# Reading an antibody interface with the copper chaperone CopZ

Our target was the copper chaperone CopZ from Bacillales: MEKITLEVKGMSCGHCVKAVESNVGALNGVEMVKVHLTEGLVDIDFNPDMVTLNQIKDTIDDQGYDVEGERVRA

Our starting antibody Fv had these heavy (HC) and light (LC) chains, each numbered sequentially: VH: QVQLVQSGAEVKKPGASVKVSCKGSGYIFTNFKLHWVRQAPGQRLEWIGEIRVDYGGTKYNQKFKGRVTLTVDISASTAYMELSSLRSEDTAVYYCARLYRHYPDDIWGQGTLVTVSS VL: DVVMTQSPLSLPVTPGEPASISCRSSQSLVNKNGLTLLNWYLQKPGQSPQLLIYGASNRASGVPDRFSGSGSGTDFTLKISRVEAEDVGVYYCMQNVQLPITFGQGTKVEIK

Here is the predicted structure of the unmutated complex.
């Protein structure tokens, strides 16, 4: 289980939270996703044997948002 | 300060290839996609493709499929666009850019003139 | 591909007067999440493009408030309330709702 925070730009509308949480949360191997809209951050807990960080980043990108960086979470 | 600095002007013959470089500085290079856009004389801007710097994932404008290759050298903080089988219609200024879909900033390189002449 | 059509293609203006540029897209620029992915750029003579407006109506960082964007769906307008000499150049609309990213033809604004 890996715990990552992504830095994401362009999340400025009321649908952004739902779009990201729904689409990332639907990935097989994602156990938790939480958008922090004001900070432009997305917290994700995932199983790296089932889903890759690149798949998660691409899922957010496909929703129209730009992933800028990542941080490991405790 | 955030900058994208491109390689100098090139003159090529039809059928040759060109490789334009784009060096990023003042930011974490691996955090961003880079886009390539060109502008032929008197023509509109035309998107060539994009590369996700952290793992090299690319998407290309189908117009250029088979002729364009986007790459990165992370250790040099440099992206490259290579265009092969050049034709006179490829004469243009080529830009690299750090673009966003919905954000108050982007960054463009200064442009690289590529001239293809027989 | 999404076709972007600008009018006029040439716009001579008198300093201090307003200017208006139209951009029409061949399909809606509203994505599935309700964002309008229409940007406006200015390319001043001898320079790279610079972002003026994002999301149809939001001014980019450092852009004066004389620039405003409006529109919805497929029809968009950039307005300059009082044109200044530094505003000369070519203006482009751009869509980023789907790949390939596409631009309008450009509108050359010049002082008459």
């Amino acid at each position: 289980m890996e715990k990552i925070t992504l830095e994401v730009k362009g999340m400025s509308c009321g649908h952004c939270v739902k779009a990201v949480e729904s689409n990332v949360g639907a990935l097989n191997g994602v156990e938790m996703v939480k958008v922090h809209l004001t900070e432009g951050l997305v917290d994700i807990d995932f199983n790296p044997d089932m889903v890759t960080l690149n798949q998660i980043k691409d899922t957010i990108d496909d929703q129209g948002y730009d992933v800028e960086g990542e941080r490991v979470r405790a | 300060q955030v900058q994208l600095v491109q390689s100098g002007a090139e003159v090529k013959k039809p059928g040759a290839s060109v490789k334009v470089s784009c060096k990023g500085s003042g930011y974490i290079f691996t955090n961003f996609k880079l886009h390539w856009v060109r502008q032929a004389p008197g023509q509109r801007l035309e998107w060539i493709g994009e590369i996700r710097v952290d793992y090299g994932g690319t998407k290309y404008n189908q117009k250029f499929k088979g002729r364009v290759t986007l790459t990165v050298d992370i250790s040099a903080s440099t992206a490259y666009m290579e265009l092969s089988s050049l034709r006179s219609e490829d004469t243009a200024v080529y830009y690299c850019a750090r673009l966003y879909r919905h954000y108050p900033d982007d960054i463009w390189g200064q442009g690289t003139l590529v001239t293809v002449s027989s | 591909d999404v076709v972007m059509t600008q009018s006029p293609l040439s716009l001579p203006v008198t300093p201090g007067e307003p200017a208006s540029i139209s951009c029409r897209s061949s399909q809606s620029l509203v994505n599935k999440n309700g964002l309008t992915l229409l940007n406006w750029y200015l390319q001043k003579p001898g320079q790279s493009p610079q972002l003026l407006i994002y999301g149809a109506s939001n001014r980019a960082s450092g852009v004066p408030d004389r620039f405003s964007g409006s529109g919805s769906g497929t029809d968009f307008t950039l307005k300059i309330s009082r044109v200044e000499a530094e505003d000369v150049g070519v203006y482009y609309c751009m869509q980023n709702v789907q790949l390939p990213i596409t631009f309008g033809q450009g509108t050359k604004v010049e002082i008459k």

All the structures and binding outcomes here were computed, not measured.

## Step 1: HC R52L

We began with HC R52L, which weakened predicted affinity. This CDR-H2 arginine had hydrogen-bonded to the backbone of target V67, despite sitting near the like charge of target K57. Leucine offered no such donor, a plausible cost, although its position could not be modelled reliably. The starting design remained the reference, our best so far.

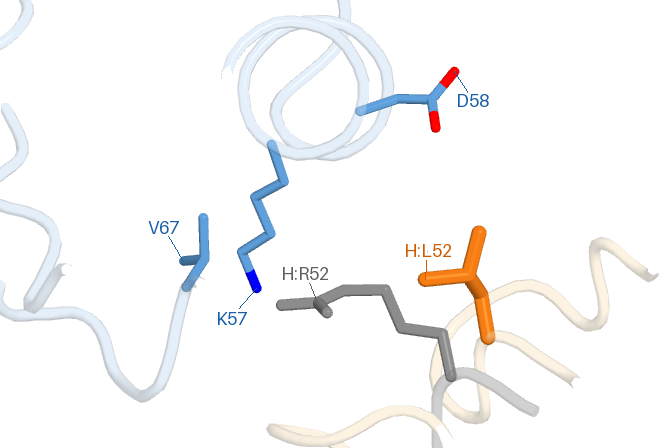
HC R52L, with the old side chain in gray, the new one in orange, and target K57, D58 and V67 in blue. Throughout, dashed lines are the polar contacts of just the one model drawn; a bond that most other predictions lack is treated as absent in the text.

## Step 2: HC Y103W

There was reason to expect that HC Y103W made binding stronger. In CDR-H3, both rings rested against target K9, and the broader tryptophan perhaps covered the lysine's hydrocarbon stem better. Meanwhile, HC R52 traded its proximity to target K57 for a salt bridge with target D61. This became the reference.

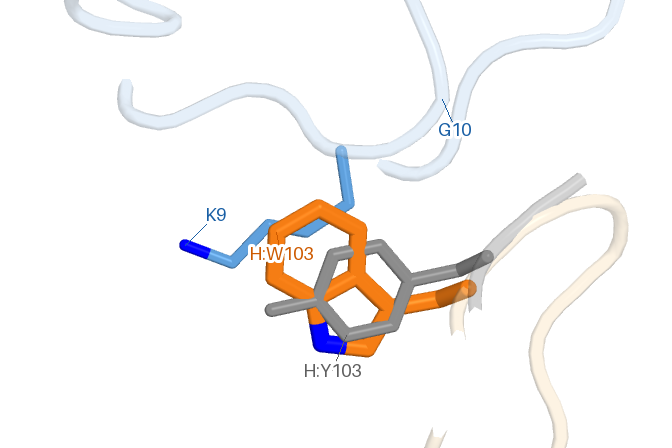
HC Y103W beside target K9 and G10.

## Step 3: HC W103D

Next came HC W103D, and modelled binding dropped. You might have expected aspartate to pair with target K9, but no dependable structure emerged. That lysine apparently preferred an aromatic face to a short acid, so tryptophan stayed.

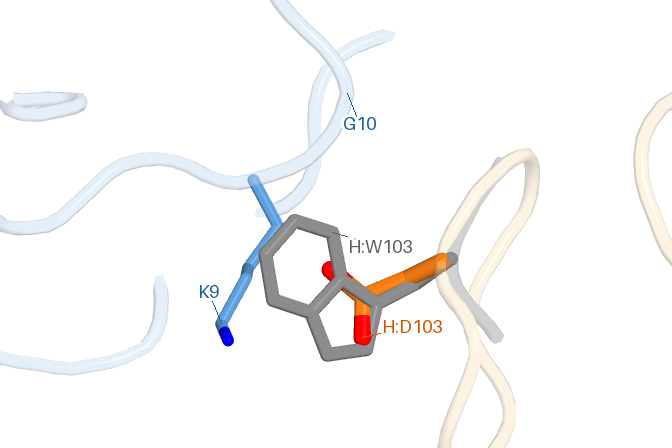
HC W103D beside target K9 and G10.

## Step 4: LC N33T

With LC N33T, predicted affinity fell sharply. This CDR-L1 asparagine had nestled against target H15 and Y65, hydrogen-bonding to the latter and to the backbone of target Q63. Threonine's placement was uncertain, but its shorter, branched side chain probably could not reproduce those bonds. The reference stood.

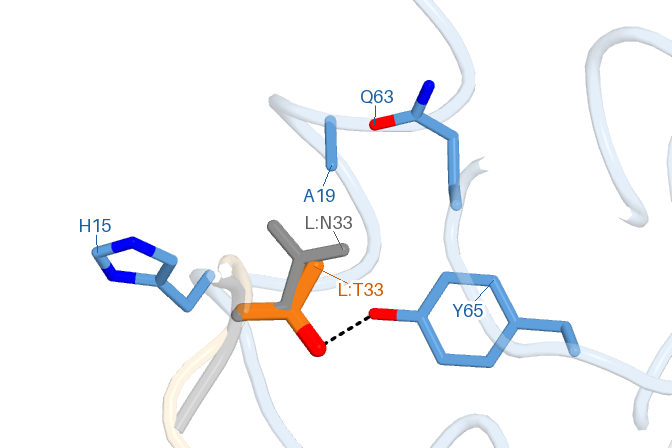
LC N33T with target H15, A19, Q63 and Y65.

## Step 5: HC H102N

For HC H102N, the computed binding outlook was positive. The CDR-H3 histidine had only grazed target G10, S12 and D66. Asparagine settled against target G10 and hydrogen-bonded to its backbone and to target S12, suggesting that an amide fitted this loop better than a ring.

Elsewhere, HC N31 gained a hydrogen bond to the backbone of target E68, while LC N33 exchanged its contacts with target Y65 for another bond to target Q63. The mutation was carried forward.

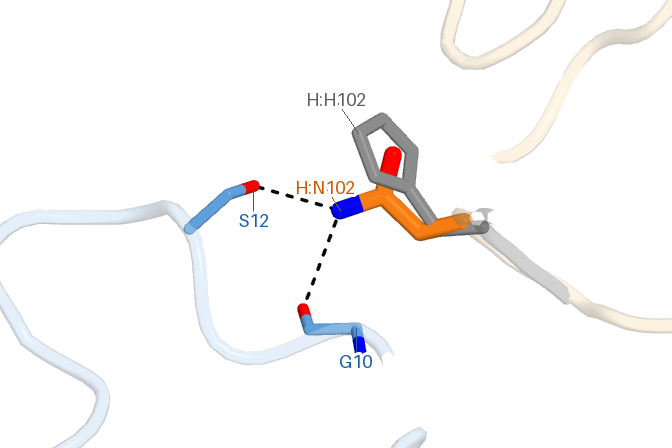
HC H102N next to target G10 and S12.

## Step 6: HC R52Y

HC R52Y lowered predicted affinity. Arginine's salt bridge with target D61 gave way to a tyrosine that merely brushed target D58 and D61, and HC N31 lost its new hydrogen bond. A neutral ring seemed a poor partner for those acids, and arginine was retained.

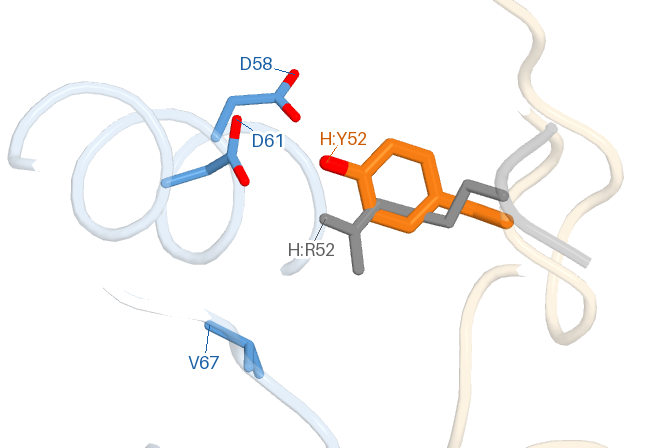
HC R52Y with target D58, D61 and V67.

## Step 7: LC N31Q

LC N31Q was expected to make binding much weaker. The CDR-L1 asparagine had hydrogen-bonded to the backbone of target Q63. Glutamine carried the same amide one carbon farther out, perhaps too far for this loop to accommodate, though there was no trustworthy structure to check. The reference was unchanged.

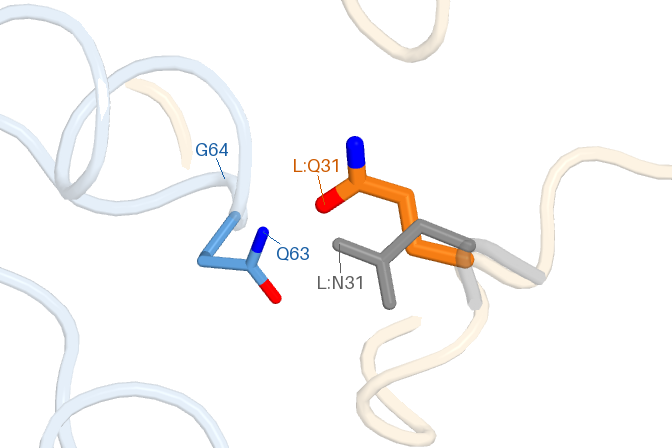
LC N31Q near target Q63 and G64.

## Step 8: HC R52I

Then came HC R52I, and binding declined in the model. Isoleucine made no consistent contact where arginine had paired with target D61, and nearby HC Y55 lost its hydrogen bond to target D58. Losing a long, charged side chain again looked costly, so arginine stayed.

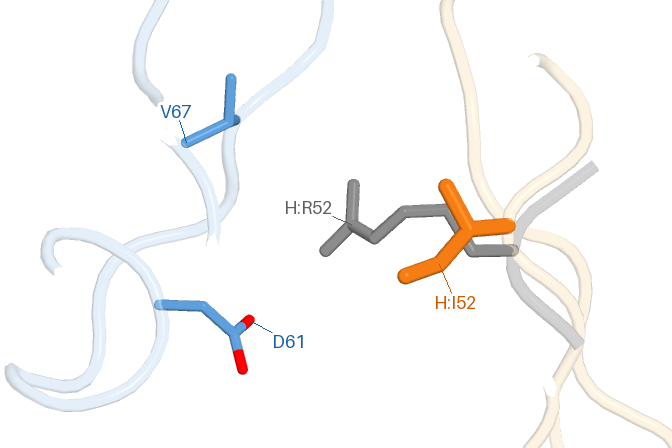
HC R52I with target D61 and V67.

## Step 9: LC N33Y + LC L35D

With LC N33Y + LC L35D, predicted affinity fell steeply. Asparagine had bonded to both backbone and side chain of target Q63, while leucine had leaned on target C13 and Y65. Neither replacement could be placed with confidence. Crowding by tyrosine, a charge at a hydrophobic contact, or both might have been responsible. Neither mutation was kept.

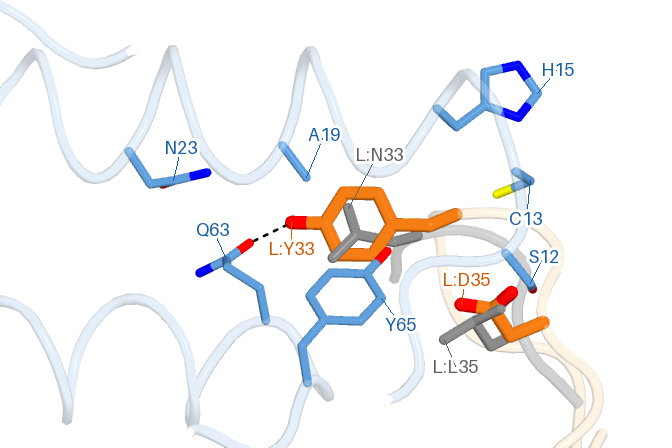
LC N33Y + LC L35D with target S12, C13, H15, A19, N23, Q63 and Y65.

## Step 10: HC N31S + HC F32I

The predicted binding outlook for HC N31S + HC F32I was favorable. In CDR-H1, asparagine had touched target E68 and G69 and bonded to the former's backbone. The smaller serine hydrogen-bonded to target K57 and E70, lay against target K57 and G69, and made a backbone-to-backbone bond with target E68.

Isoleucine preserved phenylalanine's packing against target E68, which also gained a salt bridge from HC R98. The richer polar network may have helped, but we could not credit either mutation alone. Both entered the reference.

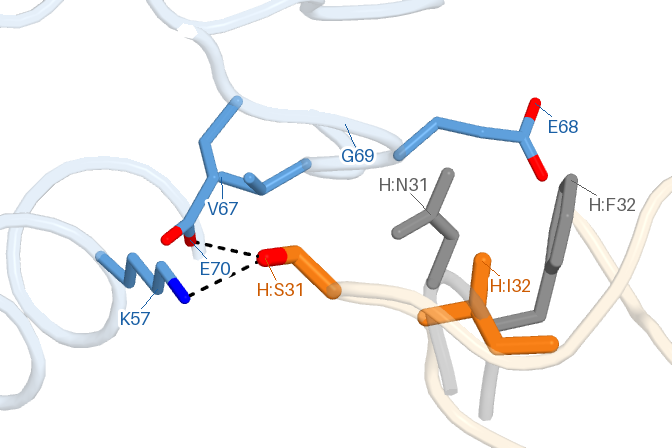
HC N31S + HC F32I with target K57, V67, E68, G69 and E70.

## Step 11: HC R52H + LC N33Y

HC R52H + LC N33Y followed, and modelled binding dropped substantially. Histidine scarcely reached target D58, arginine's salt-bridge partner in this reference. Tyrosine touched target Q63 but lacked asparagine's hydrogen bonds to target H15 and Q63. Polar contacts had gone at two sites, and either loss could have mattered. The pair was set aside.

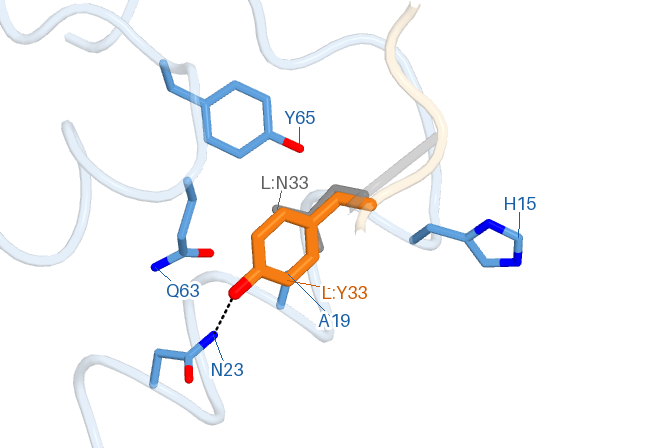
LC N33Y with target H15, A19, N23, Q63 and Y65.

## Step 12: HC T30Y

With HC T30Y, predicted affinity stayed about where it was. This CDR-H1 threonine had only skimmed target E68 and G69, and tyrosine found no lasting contact, suggesting a peripheral position. HC S31 let go of target K57 without evident cost. The reference kept threonine.

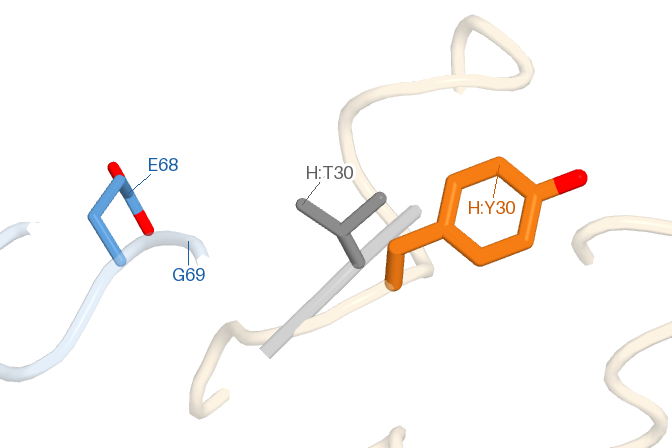
HC T30Y near target E68 and G69.

## Step 13: HC N102Q

For HC N102Q, the computed outlook was roughly neutral. Glutamine still rested on target G10, but the hydrogen bonds to that residue and target S12 disappeared. So, looking back, asparagine's advantage over histidine may have owed more to fit than to those particular bonds. Asparagine remained.

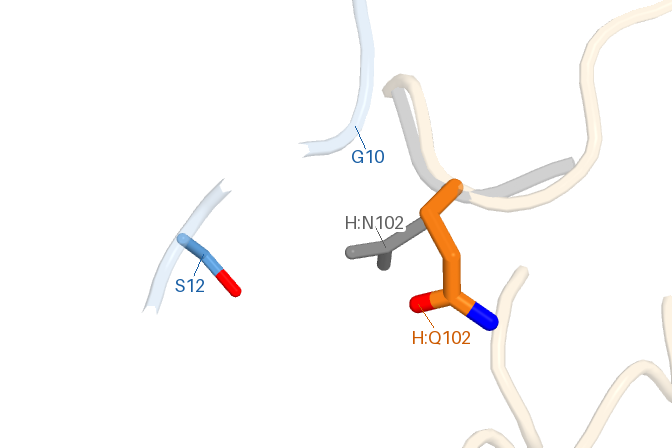
HC N102Q next to target G10 and S12.

## Step 14: HC I32Y

HC I32Y weakened predicted affinity. Both side chains lay against target E68, but neighboring HC S31 lost its contacts with target K57 and its packing against target G69. Since losing the lysine contacts had been tolerated before, the bulky ring perhaps hurt by lifting the loop off the glycine. Isoleucine stayed.

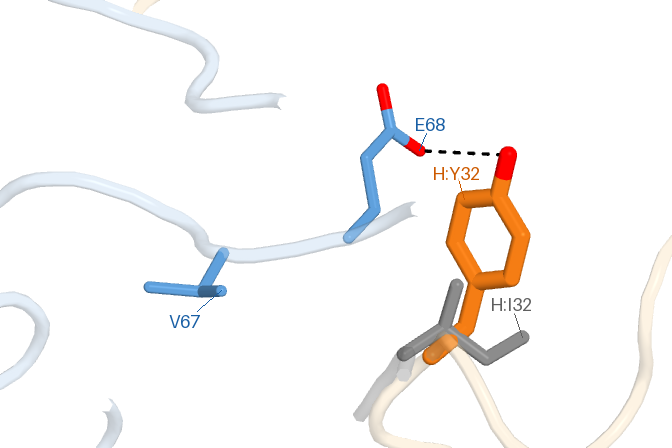
HC I32Y beside target V67 and E68.

## Step 15: HC Y100I

There was reason to expect stronger binding from HC Y100I. Isoleucine maintained this CDR-H3 position's packing against target K9, D66 and E68, while giving up tyrosine's hydrogen bond to the glutamate.

Around it, HC S31 gained a backbone bond with target G69, and HC K33 a salt bridge with target D66. The smaller side chain may have allowed a closer fit, outweighing HC R98's approach to the like-charged target K9 and LC N31's lost bond to target Q63. The mutation was kept.

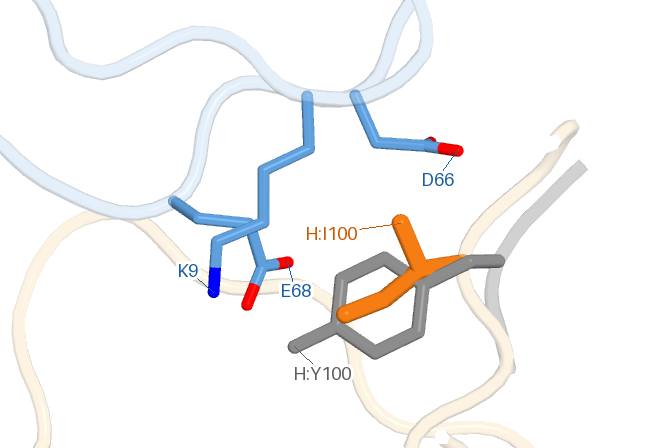
HC Y100I with target K9, D66 and E68.

## What the predictions favored

The best design combined HC N31S + HC F32I + HC Y100I + HC H102N + HC Y103W and was predicted to bind far better than the start, with a confidently modelled interface.

Its sequence was: VH: QVQLVQSGAEVKKPGASVKVSCKGSGYIFTSIKLHWVRQAPGQRLEWIGEIRVDYGGTKYNQKFKGRVTLTVDISASTAYMELSSLRSEDTAVYYCARLIRNWPDDIWGQGTLVTVSS VL: DVVMTQSPLSLPVTPGEPASISCRSSQSLVNKNGLTLLNWYLQKPGQSPQLLIYGASNRASGVPDRFSGSGSGTDFTLKISRVEAEDVGVYYCMQNVQLPITFGQGTKVEIK

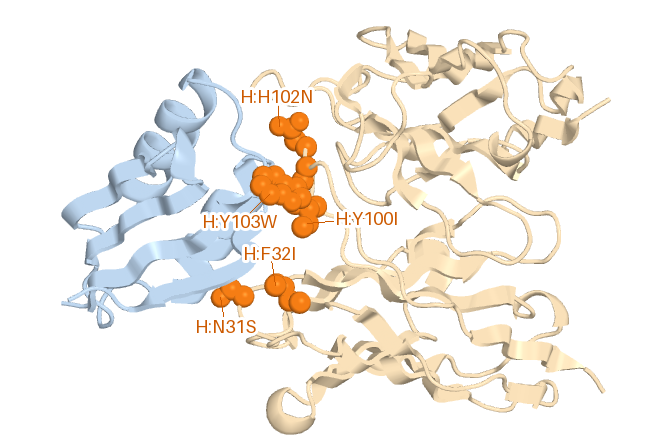
The whole final complex, with the target in pale blue, the binder in pale orange, and side chains that differ from the start as orange spheres.

So what did CopZ want? The predictions favored positive charge facing target D58, D61 and D66, supplied by HC K33, R52 and R101. Of these, only HC R52 was varied, and every design replacing it fared worse.

Near the target's strands, they favored a broad aromatic at HC 103 and a compact hydrophobic residue at HC 100, along with serine and isoleucine together at HC 31 and 32. Against the loop around target G10, either amide served at HC 102.

On the light chain, they favored keeping asparagine at LC 31 and 33, near target Q63, since the largest predicted losses all involved those positions. LC L35 supplied hydrophobic packing against target Y65, though it was never varied alone. Beyond disturbing that loop, the changes to avoid were removing arginine at HC 52, placing aspartate at HC 103, and putting tyrosine at HC 32.